# Fitting a nanobody to a charged helix of Srp19

The site on signal recognition particle protein Srp19, from a Candidatus Bathyarchaeota archaeon, posed a problem of mixed chemistry. A helix bearing glutamates, an arginine and a tyrosine lay beside nonpolar residues, so a binder had to cover greasy surface without stranding charges. Every structure and binding effect described here was computed, not measured.

Target sequence: MRKKRRLVFWPAYFESNNTRGEGRRVPKAQAIRSVSIGELYRAAEELELNPELKPSSAYTKKPWDRTGSVIVNKAKSKTLTTTEIASRIRSNRSKR

Starting nanobody: EVQLVESGGGLVQAGGSLRLSCVASGIGANVEIAAWYRQPPGNERDWVATITSLRTKYADSVKGRFTVSRDNAKNTLYLQMNSLEPEDTATYYCWDLFRNIWGQGTLVTVSS

In silico complex, binder last:
């Protein structure tokens, strides 16, 4: 049996209006303004990560902002997966 | 100011069916990514189904019995619930993931 490990992502990871202390996990140049949980979920879905939603969760660094989170199966490192998700969200925003 | 309004709940006998609606109203009301959740009495909200442009997914407990669909012309999402069981008793909510808004819920009671 192999183990499936899970990764959790919040919209705050990708938010250009956040500092790193506020939870941004990508460089500002790769971040997205006003990212929604729906955009995060869509990006994970398109990357074939089989995402799950957790709607009532709050990111520890922003407990007042109950955006929810997206949970995916770990296929690559969290850093690489974070970068891929950010890139996909940016790509999706550039489409009409 | 977009609002979601669920409807179609009520009292139904076990084995019966109900169709819930979630209507998005307001200027620019277009629901692209949505989910259905339910809250049984005295419990937390549980995931039921998610619908996107790519696919629809269901909780194991409702697979084969519940179907989500949408009518884009009416800005309406539907939850068709068949073969209802007493365990399906809950307040059902729709969630617009892009706007991060929820409806007020519609109560479904399934009697044995």
């Amino acid at each position: 049996m192999r183990k499936k490990r899970r990764l959790v992502f919040w919209p705050a990871y990708f938010e250009s209006n956040n500092t790193r202390g506020e939870g941004r996990r990508v460089p500002k140049a790769q971040a997205i303004r006003s990212v929604s949980i729906g955009e995060l979920y869509r990006a994970a879905e398109e990357l074939e990560l089989n995402p799950e939603l957790k709607p009532s969760s709050a990111y520890t660094k922003k407990p007042w902002d109950r955006t929810g989170s997206v949970i995916v199966n770990k296929a690559k490192s969290k850093t690489l997966t974070t970068t891929e998700i950010a890139s996909r969200i940016r790509s999706n925003r550039s489409k009409r | 100011e977009v609002q979601l309004v669920e409807s179609g709940g009520g009292l139904v006998q076990a084995g019966g069916s109900l169709r819930l609606s979630c209507v998005a109203s307001g200027i620019g009301a277009n629901v692209e990514i949505a989910a259905w959740y339910r809250q049984p009495p005295g419990n937390e909200r549980d995931w039921v189904a998610t619908i996107t442009s790519l696919r629809t997914k269901y909780a194991d407990s409702v697979k084969g019995r519940f179907t989500v669909s949408r009518d884009n012309a009416k800005n309406t999402l539907y939850l068709q619930m068949n073969s209802l069981e007493p365990e399906d008793t809950a307040t059902y909510y729709c969630w617009d993931l892009f706007r991060n808004i929820w409806g007020q819920g519609t109560l479904v009671t399934v009697s044995s």

Numbering runs sequentially along each chain rather than by an antibody scheme. The binder's CDR1 met target R42, its CDR2 lay along target Y41, E45 and E46, and its CDR3 covered target I37, G38 and L53. Each candidate was made from the best design so far, the incumbent, and compared with it.

## Candidate 1: T50E

With T50E, affinity for the target was predicted to fall sharply. The CDR2 threonine had rested against target Y41, and the variant could not be placed reliably. Glutamate probably brought too much length and charge to an aromatic contact.

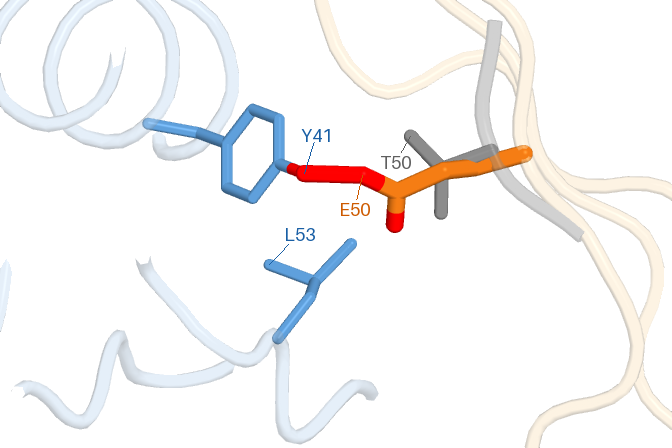
T50E near target Y41 and L53, with the old side chain gray, the new one orange and target residues blue. The close-ups each come from a single predicted structure, whose polar contacts are dashed; only those that persist from model to model count as bonds in the text.

## Candidate 2: T52R

The model suggested that T52R lowered affinity. In CDR2, T52 had touched target Y41 and E45 and hydrogen-bonded to the latter. Arginine might have paired with that glutamate, but no dependable complex emerged, perhaps because of its length or the like charge of target R42.

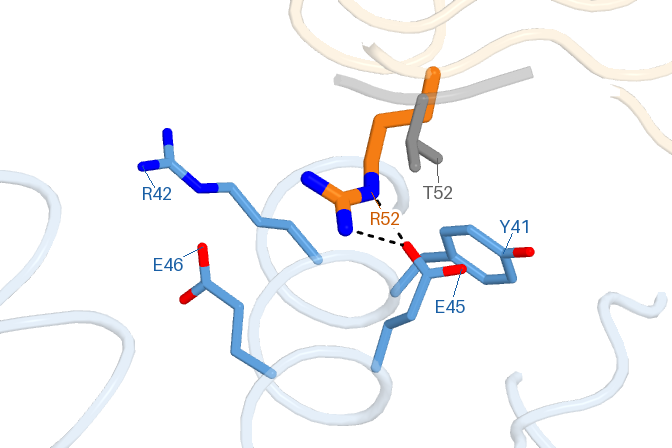
T52R with target Y41, R42, E45 and E46.

## Candidate 3: L54D + L97V

The L54D + L97V variant was expected to bind far more weakly than the incumbent. Binder L54 had lain against target E45 and E46, while L97 in CDR3 had covered target I37, G38, Y41 and L53. The binding mode became uncertain. An acid among acids and a shortened hydrophobic side chain were both plausible causes.

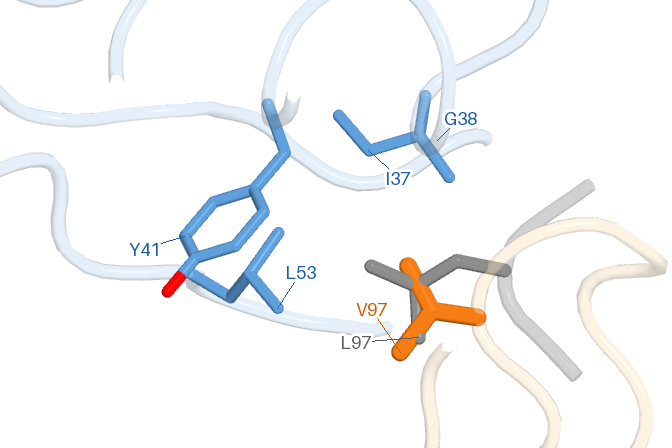
L97V with target I37, G38, Y41 and L53.

## Candidate 4: I33V + T52H

In the model, I33V + T52H appeared to impair binding. Valine trimmed a CDR1 side chain that had leaned on target R42, and histidine put a ring where threonine had bonded to target E45. No trustworthy arrangement resulted, and the two effects could not be separated.

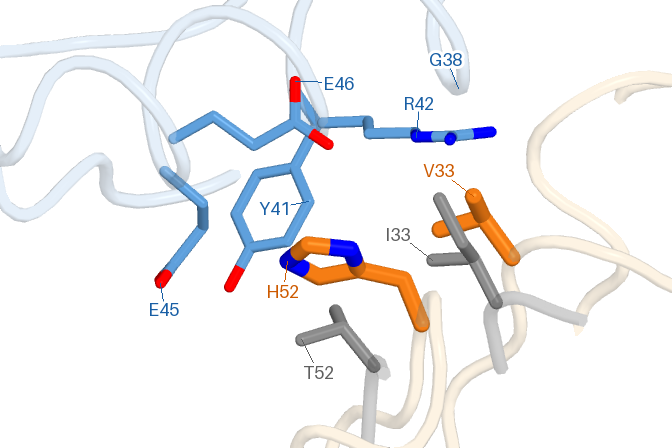
I33V + T52H with target G38, Y41, R42, E45 and E46.

## Candidate 5: L97I

L97I was expected to lower affinity. Leucine's fit against target I37, G38, Y41 and L53 gave way to an ill-defined complex. Isoleucine is equally large but branches closer to the backbone, which suggested that shape mattered here.

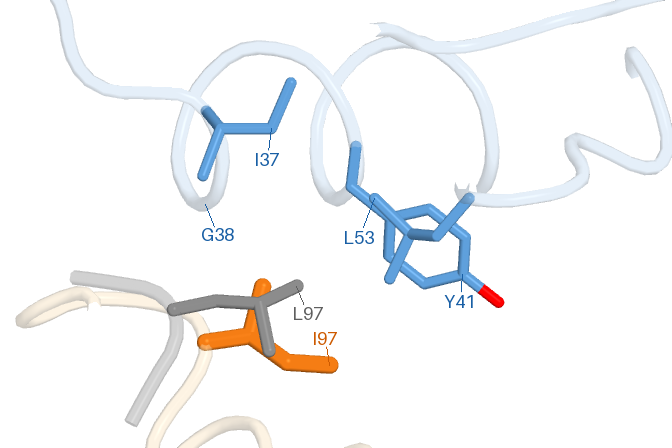
L97I with target I37, G38, Y41 and L53.

## Candidate 6: T52I + F98V

With T52I + F98V, predicted affinity rose. Isoleucine gave up threonine's hydrogen bond but contacted target R42 as well as Y41 and E45, plausibly covering the nonpolar stems of the charged residues. In CDR3, F98 had lain on target G38 and E39, whereas valine only grazed S36 and G38.

Binder K57 gained a salt bridge to target E45 and lost a hydrogen bond to the backbone of target P51, while binder L54 and R55 stopped packing against that glutamate. Neither substitution could be credited alone, and both were carried forward.

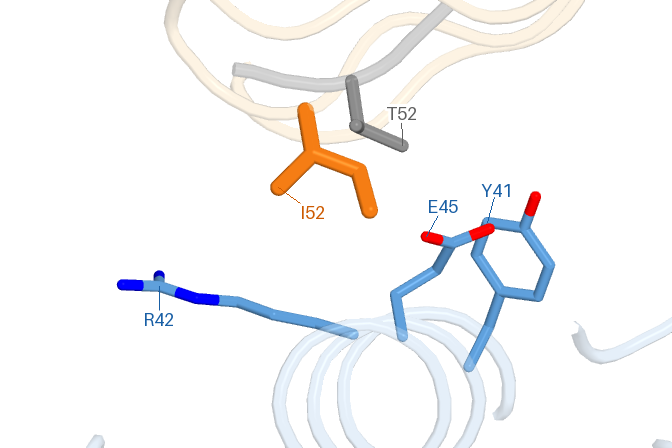
T52I with target Y41, R42 and E45.

## Candidate 7: T50G

The model suggested that T50G left affinity far lower. Glycine kept nothing of threonine's contact with target Y41, and the binder shifted, parting its I52 from target E45 and its L97 from target Y41. The small threonine side chain evidently helped seat its neighbours.

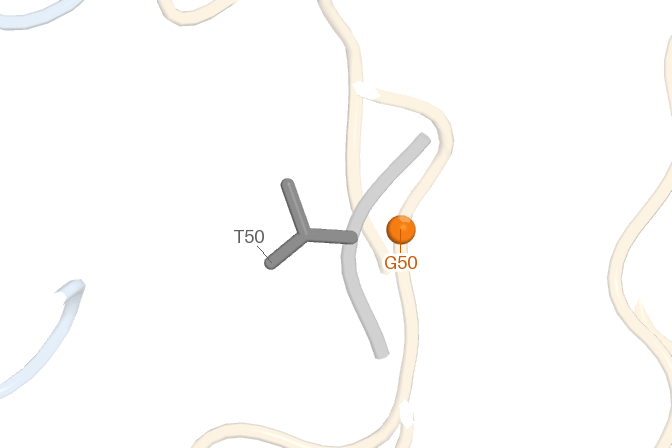
T50G, with the old binder superimposed on the new pose and no target residue close enough to draw.

## Candidate 8: S53P

The S53P variant was predicted to bind more strongly and became the incumbent. Serine had made no lasting contact, but proline rested on target R42. Binder R55 regained its packing on target E45, hydrogen-bonded to that residue's backbone and formed a salt bridge with target E48. Proline may have stiffened CDR2 in a useful shape, outweighing the lost salt bridge from binder E32 to target R42 and the lost contact of binder W95 with target I37.

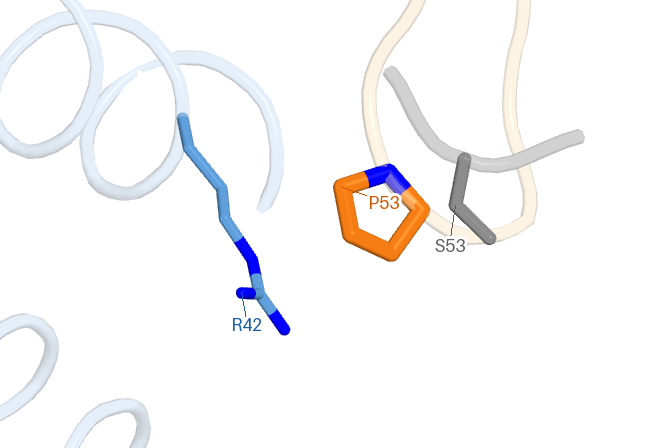
S53P beside target R42.

## Candidate 9: P53D

P53D appeared to weaken the modelled binding. Aspartate replaced proline's packing on target R42 with a salt bridge, but binder R55 lost the contacts with target E45 and E48 that had arrived with proline. An ion pair apparently could not make up for the loop's shape.

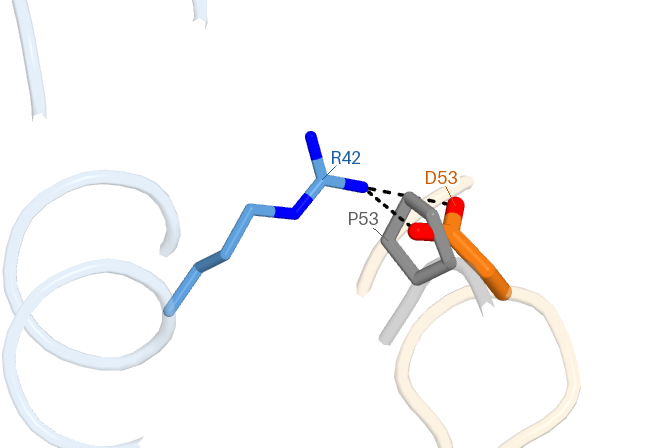
P53D beside target R42.

## Candidate 10: T50H + L97K

T50H + L97K was expected to reduce affinity greatly. Both original residues had touched target Y41, and the variant found no reliable orientation. Histidine may have crowded the tyrosine, or lysine may have carried charge into the nonpolar patch.

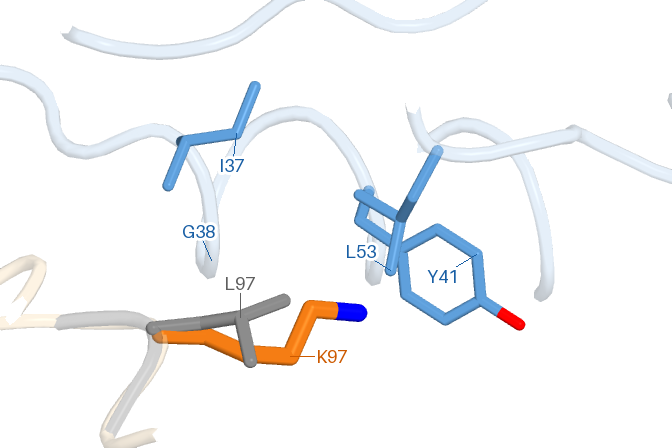
L97K, overlaid on the earlier design's pose, with target I37, G38, Y41 and L53.

## Candidate 11: K57W

With K57W, predicted affinity dropped steeply. The CDR2 lysine had formed a salt bridge with target E45 and a hydrogen bond with target N50. Tryptophan instead lay on target L53 and P55, in a different binding orientation. The lysine's polar contacts had probably helped hold the binder in register.

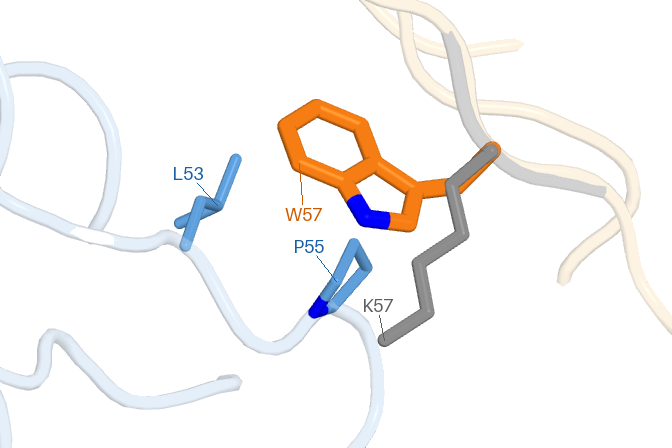
K57W with target L53 and P55, the old binder superimposed on the new pose.

## Candidate 12: L97Q

The model suggested that L97Q left affinity much lower, with no credible placement on the target. Glutamine approximates leucine in size, but its amide needs hydrogen-bond partners, which the patch around target I37, Y41 and L53 probably supplied poorly.

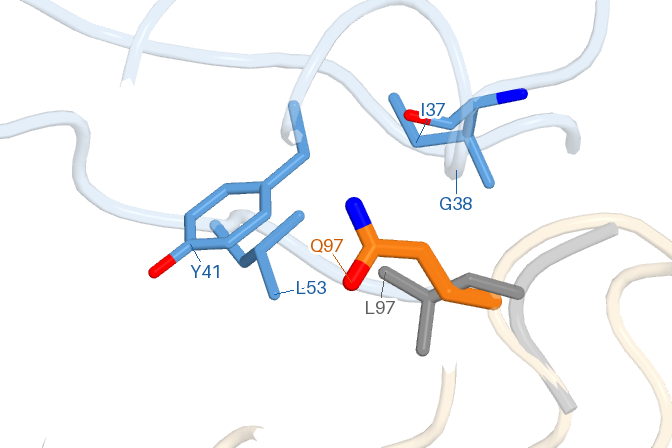
L97Q, overlaid on the earlier design's pose, with target I37, G38, Y41 and L53.

## Candidate 13: L97T

The L97T variant was expected to bind more weakly than the incumbent. Threonine preserved leucine's backbone-to-backbone hydrogen bond with target G38 but none of its packing. Binder W95 regained target I37, yet the short side chain seemingly left too much of the patch uncovered.

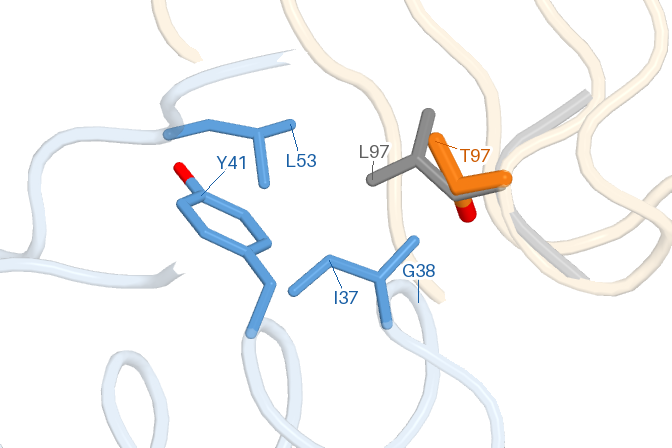
L97T with target I37, G38, Y41 and L53.

## Candidate 14: I33F

I33F appeared to impair the computed binding severely. Isoleucine had by now contacted target G38 and R42, and phenylalanine kept only R42. The ring may have displaced CDR2, since binder P53 left target R42 and binder R55 lost its hydrogen bond to target E45 and salt bridge to E48. New contacts from binder Y37 to the backbone of target L53 and from binder W95 to target I37 did not compensate.

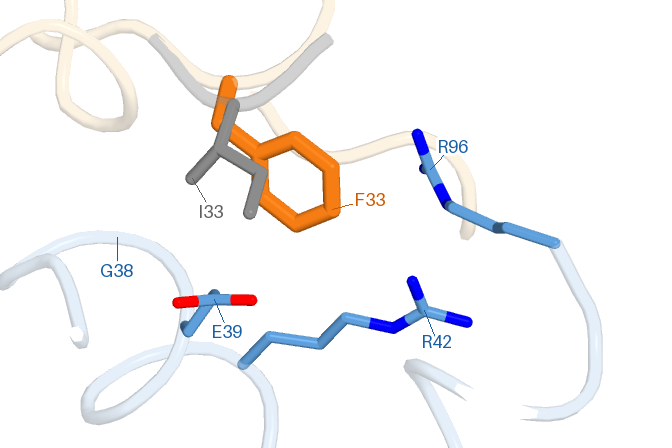
I33F with target G38, E39, R42 and R96.

## Candidate 15: L97M

L97M was expected to raise affinity and was carried forward. Methionine kept the backbone hydrogen bond with target G38 and the packing on G38, Y41 and L53. It no longer touched target I37, but binder W95 did. A flexible, unbranched hydrophobic chain plausibly filled the patch while leaving the tryptophan room.

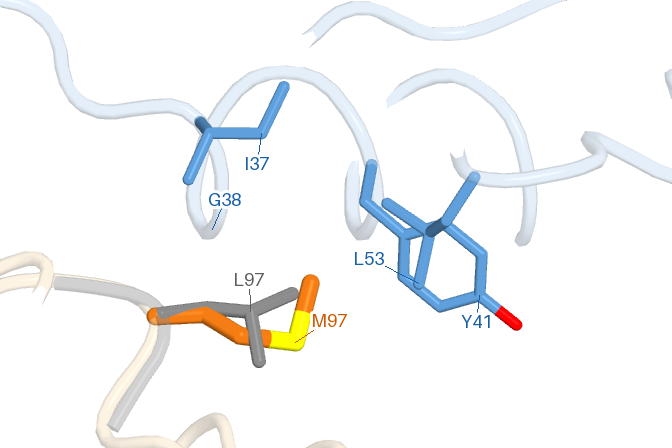
L97M with target I37, G38, Y41 and L53.

## Candidate 16: I33S

With I33S, affinity was predicted to decline greatly. Serine merely brushed target R42, where isoleucine had covered both it and G38. The binder slid: its T50 and I52 stopped packing on target Y41, although T50 now hydrogen-bonded to it, and its Y37 moved from target P55 to L53. Position 33 seemed to act as a spacer that could be too small as well as too large.

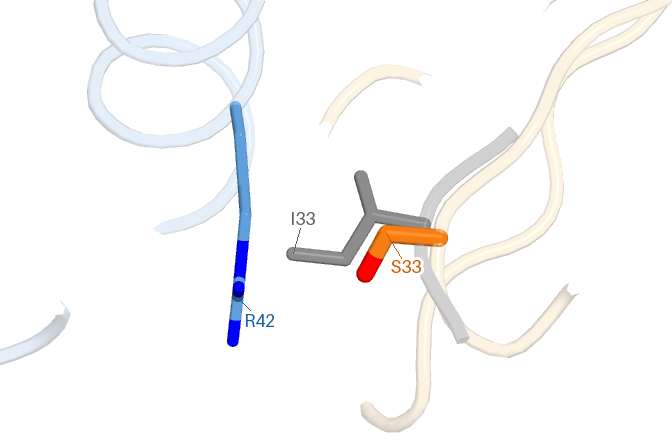
I33S near target R42, with the old binder superimposed on the new pose.

## Candidate 17: T50V + M97W

The model suggested that T50V + M97W left affinity far lower. Threonine and methionine had both contacted target Y41, and the variant had no well-defined complex. Tryptophan may have overfilled the patch, although valine's lack of a hydroxyl could also have contributed.

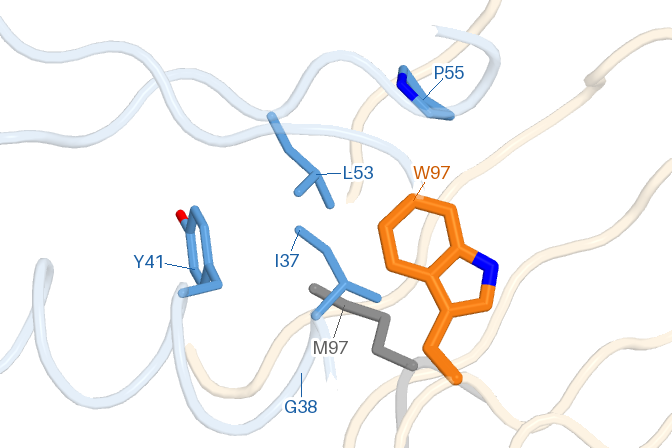
M97W with target I37, G38, Y41, L53 and P55.

## The resulting design

The best design was candidate 15, which combined T52I + S53P + L97M + F98V. Its interface was modelled with confidence, and its predicted binding far exceeded that of the starting nanobody.

Final nanobody: EVQLVESGGGLVQAGGSLRLSCVASGIGANVEIAAWYRQPPGNERDWVATIIPLRTKYADSVKGRFTVSRDNAKNTLYLQMNSLEPEDTATYYCWDMVRNIWGQGTLVTVSS

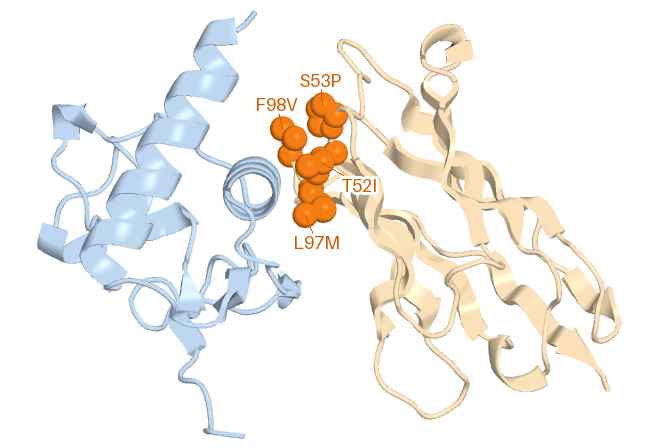
The final complex, with the target pale blue, the binder pale orange and side chains that differ from the start as orange spheres.

## What the target wanted

The predictions favored a closely fitted nonpolar centre. Binder position 97 did best with methionine, then leucine, reaching target Y41 and L53 while its backbone bonded to G38. Polar residues and branching near the backbone fared worse there. Binder W95, Y37 and W102 covered target P55 in the final model, though they were never varied.

Along the helix, the predictions favored isoleucine at binder position 33, threonine at 50, proline at 53 and, judged only together with V98, isoleucine at 52. Target R42 was better served by packing than by an added acid. Positive charge suited binder positions 55 and 57, where arginine reached target E45 and E48 and lysine reached E45. The changes to avoid were large shifts in size at binder positions 33 and 50, charge in the nonpolar centre, and trading K57 for an aromatic ring.